# Nanobody replacements against bacterial protein ImpA

Target, protein ImpA: MNPPFDIPAVDTKPVSNMYSDKVPAGFPSPAADYAERPLDLNDYCIKKPAATFFVRAQGDSMRGVGIYDNDLLVVDRSLSAAHRRIVIAVVDGEFTVKRLDLSDPDRPVLRAENPEYQDIHLKDGNELQIFGVVRNVIHSTLDV

Starting nanobody binder (numbered sequentially, not by an antibody scheme): EVQLVESGGGLVQAGGSLRLSCVASGIPIEDLDLAWYRQPPGNERDWVATIDSVETDYADSVKGRFTVSRDNAKNTLYLQMNSLEPEDTATYYCWDPDRRIWGQGTLVTVSS

Co-folded model of the target and the binder:
Amino acid sequence: MNPPFDIPAVDTKPVSNMYSDKVPAGFPSPAADYAERPLDLNDYCIKKPAATFFVRAQGDSMRGVGIYDNDLLVVDRSLSAAHRRIVIAVVDGEFTVKRLDLSDPDRPVLRAENPEYQDIHLKDGNELQIFGVVRNVIHSTLDV
Amino acid sequence: EVQLVESGGGLVQAGGSLRLSCVASGIPIEDLDLAWYRQPPGNERDWVATIDSVETDYADSVKGRFTVSRDNAKNTLYLQMNSLEPEDTATYYCWDPDRRIWGQGTLVTVSS
């Protein structure tokens, strides 16, 4: 084994900068401060690399929370599937993206965030597995 | 083995405040994801709040009035309840969703 070709994870690549001030989406306003600090988007999105996965969203069932068809989802399997989190669930062997409703933790419901879609009410005999929690959504604006 | 023990319940007049405690044993509290639930007399359990490594989240009915916090040195989760209303009367439970463990509960009674 030859370790000299190992690449350090951090020190060889510059990171992009994030400005300290917010940019208004509505009316323009003068920037109050040009201060900036480094931002590495991998550090922002990937908290536990061994537990982090990327999947594409399919369909429109989550449009109400800003998840669109073909968006890139950052999924973290180390996070607990808490009430109201957006999760990747496996129901009877099929993957789906839903909001987890644990108002009653004995009767979980997988909520769609689109009124044209039905929620999934789990019954005895259904197999539910939570694959992971959706931490971030990356939506491309260049193809819209 | 993880155990959760709630305390701090009692009788309080409307508009008053209480702080509930949930003491964890068996694992550091910073490594636990925990929730507060409550069960009003004669009703089903309601979700109140969740705290984990990412965020704290609250039911709409308590947002702005209730605050969850942790004291890692005491291995304790707190629920600070302000501006209490009679509708907040319930037995309050600490819940570990990963281990499916409930505490024993602590009764809060809010008189009008």
């Amino acid at each position: 084994m030859n370790p000299p070709f190992d690449i350090p994870a951090v020190d060889t690549k510059p990171v992009s900068n994030m400005y300290s001030d917010k940019v208004p989406a509505g009316f323009p306003s003068p920037a109050a401060d040009y201060a900036e600090r480094p931002l590495d988007l991998n550090d922002y999105c990937i908290k536990k690399p061994a537990a982090t996965f990327f999947v594409r969203a399919q369909g429109d069932s989550m449009r109400g929370v800003g998840i669109y068809d073909n968006d890139l989802l950052v999924v973290d399997r180390s996070l607990s599937a808490a009430h109201r989190r957006i999760v990747i669930a496996v129901v009877d062997g099929e993957f789906t993206v839903k909001r987890l409703d644990l108002s009653d933790p004995d009767r979980p419901v997988l909520r769609a965030e689109n009124p044209e879609y039905q929620d999934i009410h789990l019954k005895d005999g259904n197999e539910l597995q939570i694959f992971g929690v959706v931490r971030n959504v990356i939506h491309s604006t260049l193809d819209v | 083995e993880v155990q959760l023990v709630e305390s701090g319940g009692g009788l309080v007049q409307a508009g008053g405040s209480l702080r509930l405690s949930c003491v964890a044993s068996g694992i550091p509290i910073e490594d636990l994801d925990l929730a507060w639930y409550r069960q009003p007399p004669g009703n089903e359990r309601d979700w109140v709040a969740t705290i984990d490594s990412v965020e704290t989240d609250y039911a709409d009915s308590v947002k702005g009035r209730f605050t969850v916090s942790r004291d890692n040195a005491k291995n304790t989760l707190y629920l600070q309840m302000n501006s209490l209303e009679p509708e907040d009367t319930a037995t309050y439970y600490c819940w570990d969703p990963d281990r499916r463990i409930w505490g024993q509960g602590t009764l809060v009674t809010v008189s009008s």

Every structure here, and every gain, loss or tie in binding, is computed rather than measured.

## E55→G

Binder E55, in CDR2, only grazes target R85. How would E55→G change engagement with the target?

Result: It is predicted to strengthen engagement, and this candidate becomes the reference, the best design so far and the base for further replacements. G55 has no steady contact, but binder V54 now rests against target R85. Glycine's flexibility may let its neighbor settle there.

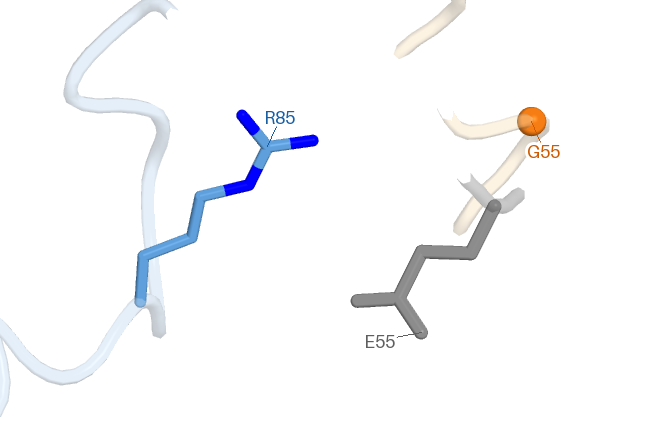
E55→G near target R85, with the old side chain gray, the new residue orange and the target blue. Here and below, any dashes link polar atoms that lie close in one sampled model; only those that persist from model to model count as bonds in the text.

## S53→N

Binder S53, in CDR2, lightly touches target L79. How would you rate S53→N for binding?

Result: Harmful, by prediction, so the reference stays. N53 still only brushes L79, while binder D60 loses a salt bridge to target R84. That loss may matter, but the local contacts do not explain it.

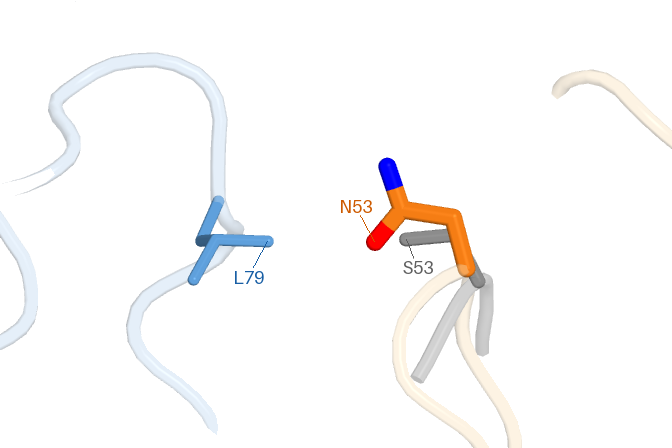
S53→N beside target L79.

## D52→S, D57→F, D98→N and R100→N

In CDR2, binder D52 and D57 form salt bridges with target R85 and R84, respectively. In CDR3, D98 hydrogen-bonds to target S80 and R100 pairs with target D106. How should a candidate with D52→S, D57→F, D98→N and R100→N rank?

Result: Far below the reference in predicted binding, and it is dropped. No reliable bound arrangement emerges. Removing three salt bridges is a plausible cause, though no single replacement can be blamed.

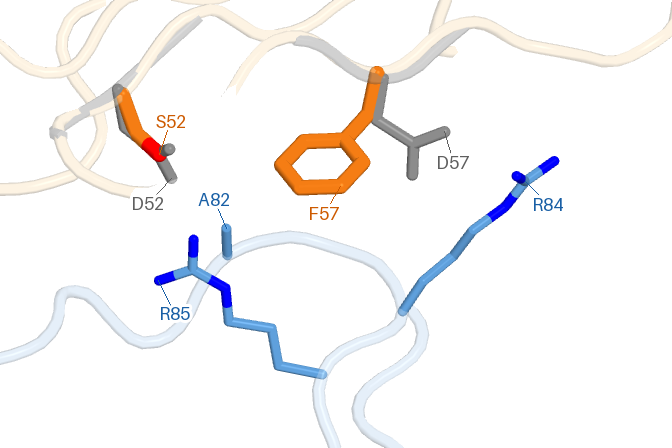
D57→F and D52→S, laid onto the earlier design's pose, with target A82, R84 and R85.

## R100→F

Binder R100, in CDR3, forms a salt bridge with target D106. True or false: the R100→F candidate and the reference bind about equally?

Result: False; the candidate is predicted to bind worse and is set aside. F100 finds no steady partner, and the bridge from binder D60 to target R84 also disappears. A bulky ring with no target surface to rest on may suit this position poorly.

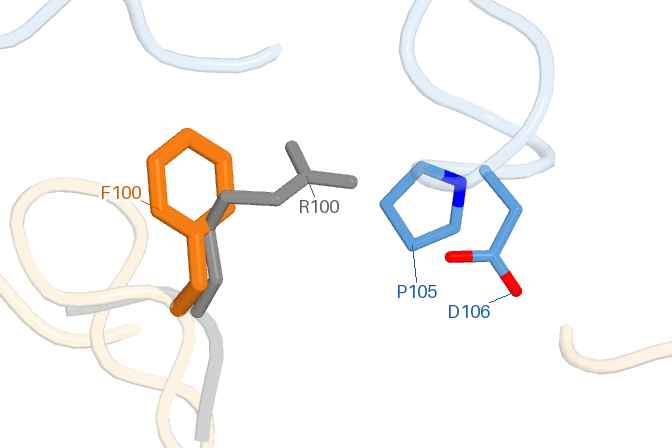
R100→F near target P105 and D106.

## Y58→V

Binder Y58, in CDR2, hydrogen-bonds through its backbone to target R84. How would Y58→V change engagement?

Result: Modelled engagement is about unchanged, and the reference keeps Y58. V58 makes the same bond, probably because a backbone contact does not need the aromatic ring.

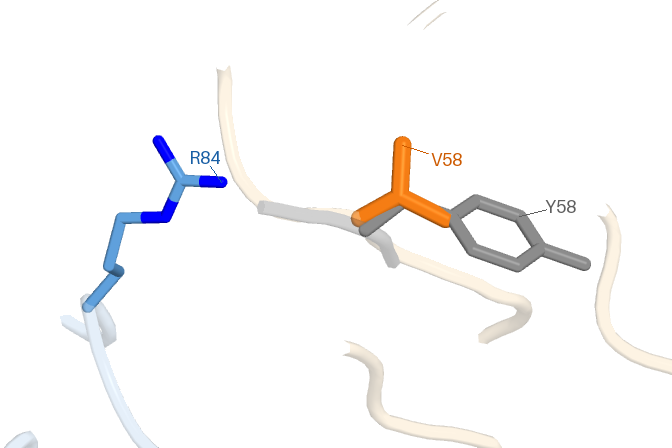
Y58→V beside target R84.

## D98→N

Binder D98, in CDR3, hydrogen-bonds to target S80. How would you rate D98→N?

Result: Beneficial for predicted binding, and N98 enters the reference. The hydrogen bond remains, so the contacts do not explain the gain. A neutral amide may be cheaper to shield from water here than a carboxylate.

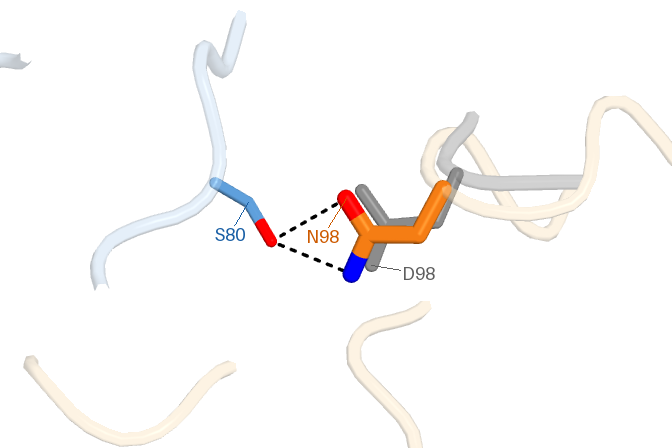
D98→N beside target S80.

## I29→V, Y58→W, N98→K and R100→S

In the current reference, binder I29 (CDR1) and R100 (CDR3) have no steady contact, Y58 grazes target R84, and N98 hydrogen-bonds to target S80. Where should a candidate with I29→V, Y58→W, N98→K and R100→S rank?

Result: Above the reference in computed binding, and all four replacements carry forward. The W58 backbone bonds to target R84, K98 leans on target S80 without the hydrogen bond, and binder T50 gains contact with target A82. V29 and S100 make no lasting contact. Closer CDR2 contact may help, but the credit belongs to the set.

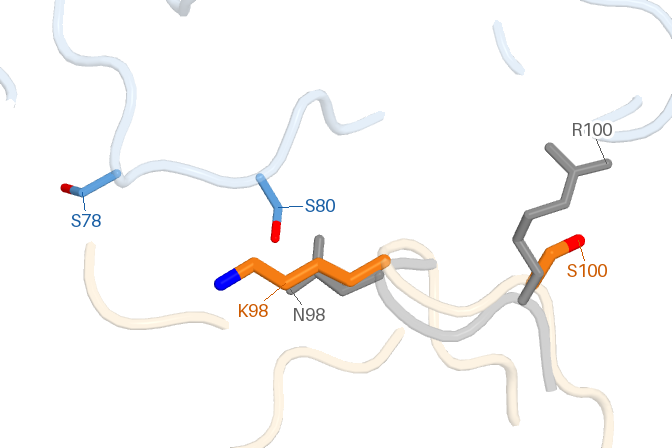
N98→K and R100→S with target S78 and S80.

## D33→N

Binder D33, in CDR1, lies against target S80 and hydrogen-bonds to it. True or false: D33→N leaves binding about the same?

Result: False; predicted binding is worse, so D33 stays. N33 still touches S80 but loses the hydrogen bond. The charged carboxylate is probably a better acceptor here than the similarly sized amide.

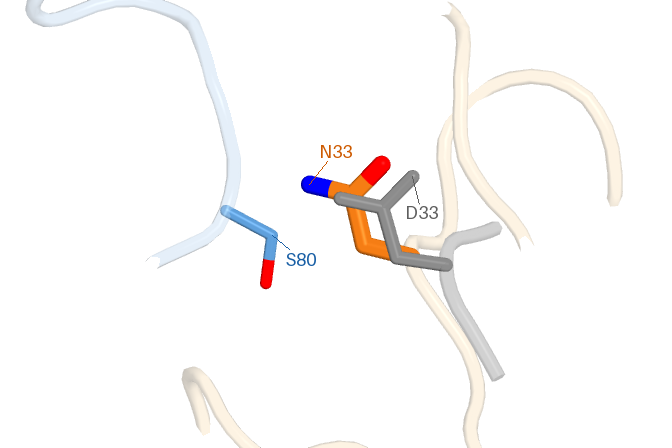
D33→N beside target S80.

## D33→Y and T50→E

Binder D33 bonds to target S80, while T50, in CDR2, rests against target A82. How would D33→Y with T50→E change engagement?

Result: The pair is predicted to weaken engagement greatly and is discarded. The binder cannot be placed with confidence. Tyrosine may crowd S80, or glutamate may force a charge against nonpolar A82; this candidate cannot separate the two.

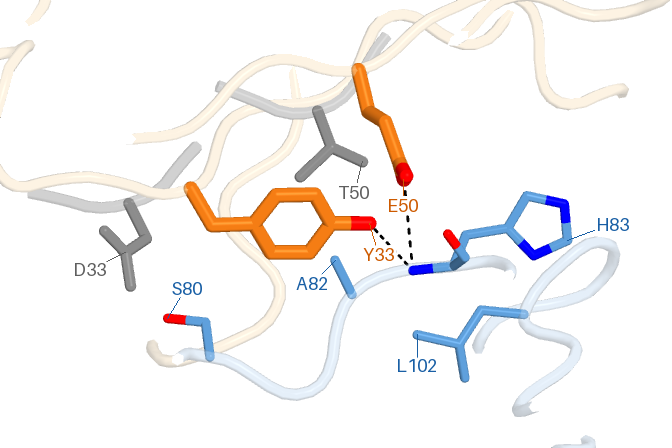
T50→E and D33→Y with target S80, A82, H83 and L102.

## D33→Q, T50→V, D57→E and P97→I

Binder D33 bonds to target S80, T50 touches target A82, D57 pairs with target R84, and P97, in CDR3, skims target S80. How would you rate D33→Q, T50→V, D57→E and P97→I together?

Result: Very harmful to predicted binding, so the reference stands. Yet Q33 bonds to the backbone of target S78 and S80, V50 still meets target A82, E57 pairs with target R85, and both Q33 and I97 press against target S80. These reasonable-looking contacts do not explain the large drop.

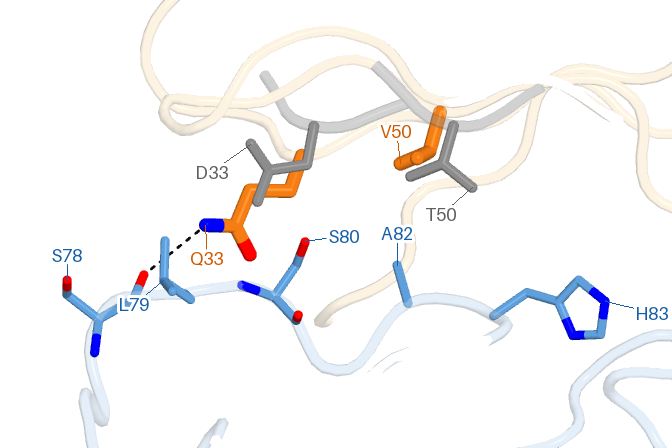
D33→Q and T50→V with target S78, L79, S80, A82 and H83.

## D57→E and P97→I

Binder D57 forms a salt bridge with target R84, and P97 just reaches target S80. How should a candidate with only D57→E and P97→I rank?

Result: Above the reference in predicted binding, and both replacements are kept. E57 gives up the bridge and merely brushes target H83, R84 and R85, while I97 sits against target S80. Added packing may outweigh the lost bridge, though neither replacement is isolated. The previous candidate's drop now points to D33→Q, T50→V or both.

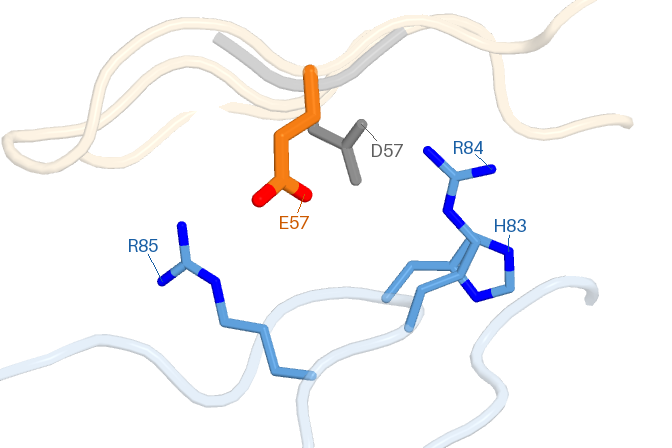
D57→E near target H83, R84 and R85.

## T50→V

Binder T50, in CDR2, lies against target A82. True or false: the T50→V candidate and the reference bind about equally?

Result: False; the candidate is expected to bind worse, and T50 stays. V50 keeps the A82 contact, and binder framework residue E44 even gains a salt bridge to target R107, leaving the decline unexplained by contacts. Because the two side chains are similar in shape, threonine's hydroxyl may matter.

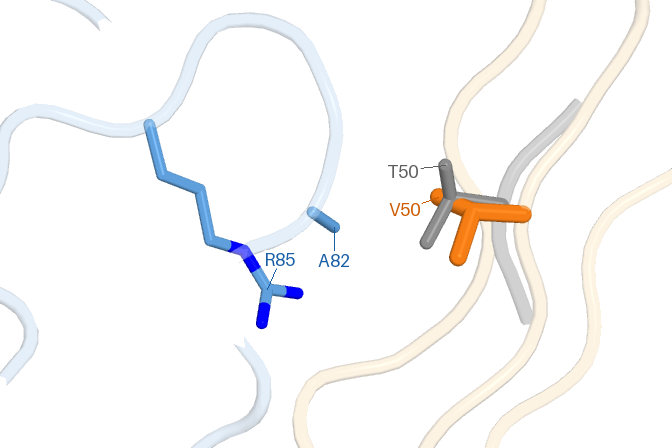
T50→V with target A82 and R85.

## D33→T, T50→G, D52→N and S53→D

Binder D33 bonds to target S80. In CDR2, T50 meets target A82, D52 pairs with target R85, and S53 grazes target L79. How would D33→T, T50→G, D52→N and S53→D change engagement?

Result: They sharply weaken modelled engagement, and none is kept. No trustworthy pose is found. Disturbing three contact points at once probably removes too much support, although each one's share is unknown.

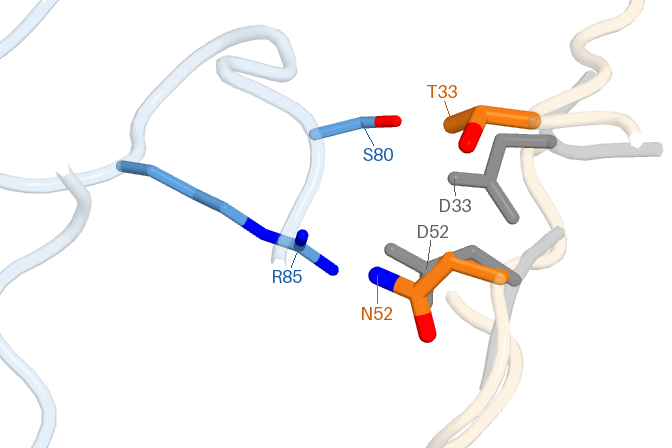
D52→N and D33→T, laid onto the earlier design's pose, with target S80 and R85.

## T56→I and K98→N

Binder T56, in CDR2, has no steady contact, while K98, in CDR3, leans on target S80. How would you rate T56→I with K98→N?

Result: About neutral for predicted binding, so the reference is retained. I56 also finds no steady partner. N98 regains its hydrogen bond to S80, but binder I97 loses its packing there, and the two effects may cancel.

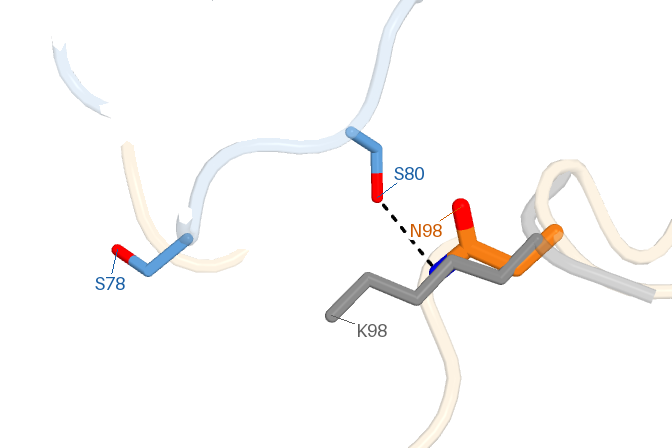
K98→N with target S78 and S80.

## I97→E

Binder I97, in CDR3, presses against target S80. Where should the I97→E candidate rank?

Result: Below the reference in computed binding, so I97 stays. E97 only skims target S80 and A81. Binder W95 loses its packing with target L102, as does binder K98 with S80, although binder V54 gains contact with target R85. Exchanging a branched nonpolar side chain for a charged one seems to loosen this stretch of CDR3.

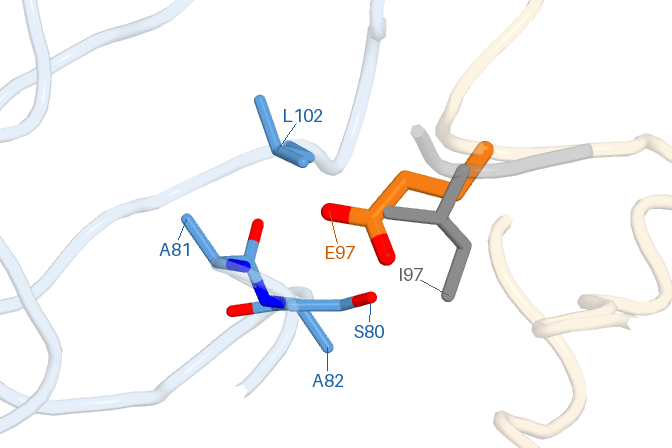
I97→E with target S80, A81, A82 and L102.

## D52→E and K98→Y

Binder D52 forms a salt bridge with target R85, and K98 rests on target S80. True or false: D52→E with K98→Y leaves binding about the same?

Result: False; predicted binding is far worse, and both are dropped. The bound arrangement becomes uncertain. Glutamate keeps the charge but may be too long, or tyrosine may be too bulky; neither is tested alone.

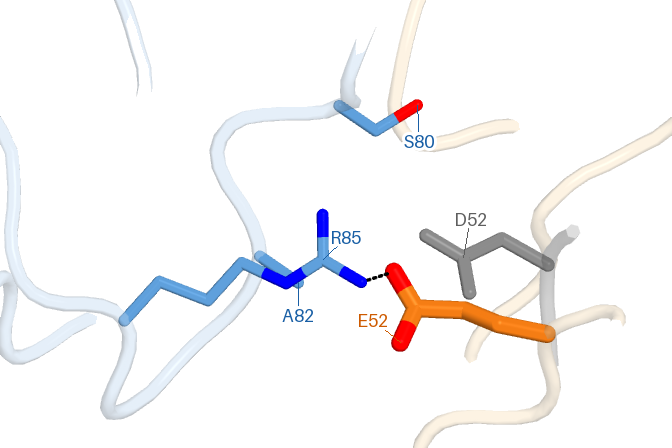
D52→E with target S80, A82 and R85.

## D52→G

Binder D52, in CDR2, pairs its carboxylate with target R85. How would D52→G alone change engagement?

Result: It is predicted to weaken engagement greatly, and D52 stays. G52 makes no steady contact. The salt bridge therefore appears to be an anchor, consistent with the large drop in every other candidate that replaces D52.

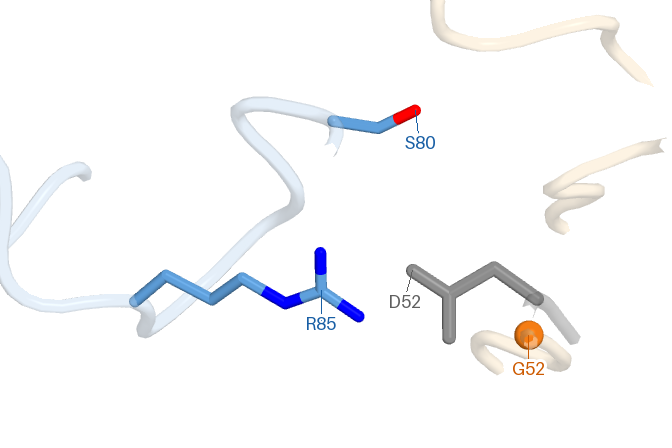
D52→G with target S80 and R85.

## The final design and what the predictions favor

The best design overall is the reference established by D57→E and P97→I. Relative to the start, it carries I29→V, E55→G, D57→E, Y58→W, P97→I, D98→K and R100→S. Its predicted binding is far better, and its interface is modelled with confidence.

Final sequence: EVQLVESGGGLVQAGGSLRLSCVASGIPVEDLDLAWYRQPPGNERDWVATIDSVGTEWADSVKGRFTVSRDNAKNTLYLQMNSLEPEDTATYYCWDIKRSIWGQGTLVTVSS

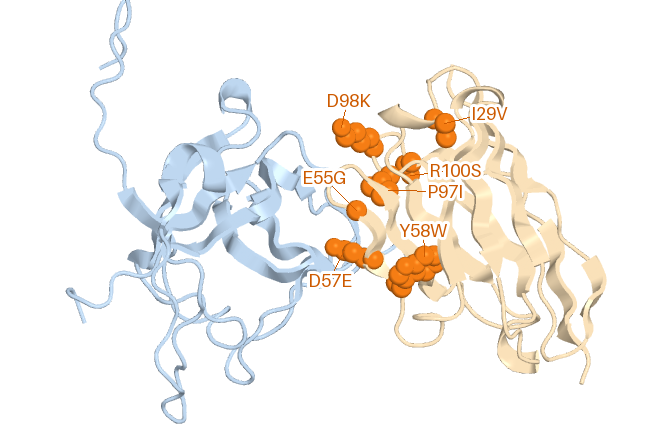
The final complex, with the target pale blue, the binder pale orange and side chains that differ from the start as orange spheres.

The predictions favor two short acidic side chains on the binder: D52 to pair with target R85, and D33 to hydrogen-bond to target S80. They prefer threonine to valine at binder position 50, against target A82, and nonpolar isoleucine to glutamate at 97, against S80. Small residues suit binder positions 53 and 55. Position 98 accommodates asparagine or lysine, while 58, which bonds through its backbone, tolerates varied side chains.

Other contacts appear in both the starting and final models but are never tested by replacement. Binder R45 pairs with target D104 and D106, and binder Y37, W95 and W102 gather around target P105. Binder W47 meets target H83 and R84, and binder V54 meets target L79.

On the binder, the predictions argue against replacing D33 or D52, placing an acid at 97 or 98, or introducing asparagine at 53 or phenylalanine at 100. They also favor judging each site separately: beside the same target serine, exchanging aspartate for asparagine improves predicted binding at position 98 and worsens it at 33.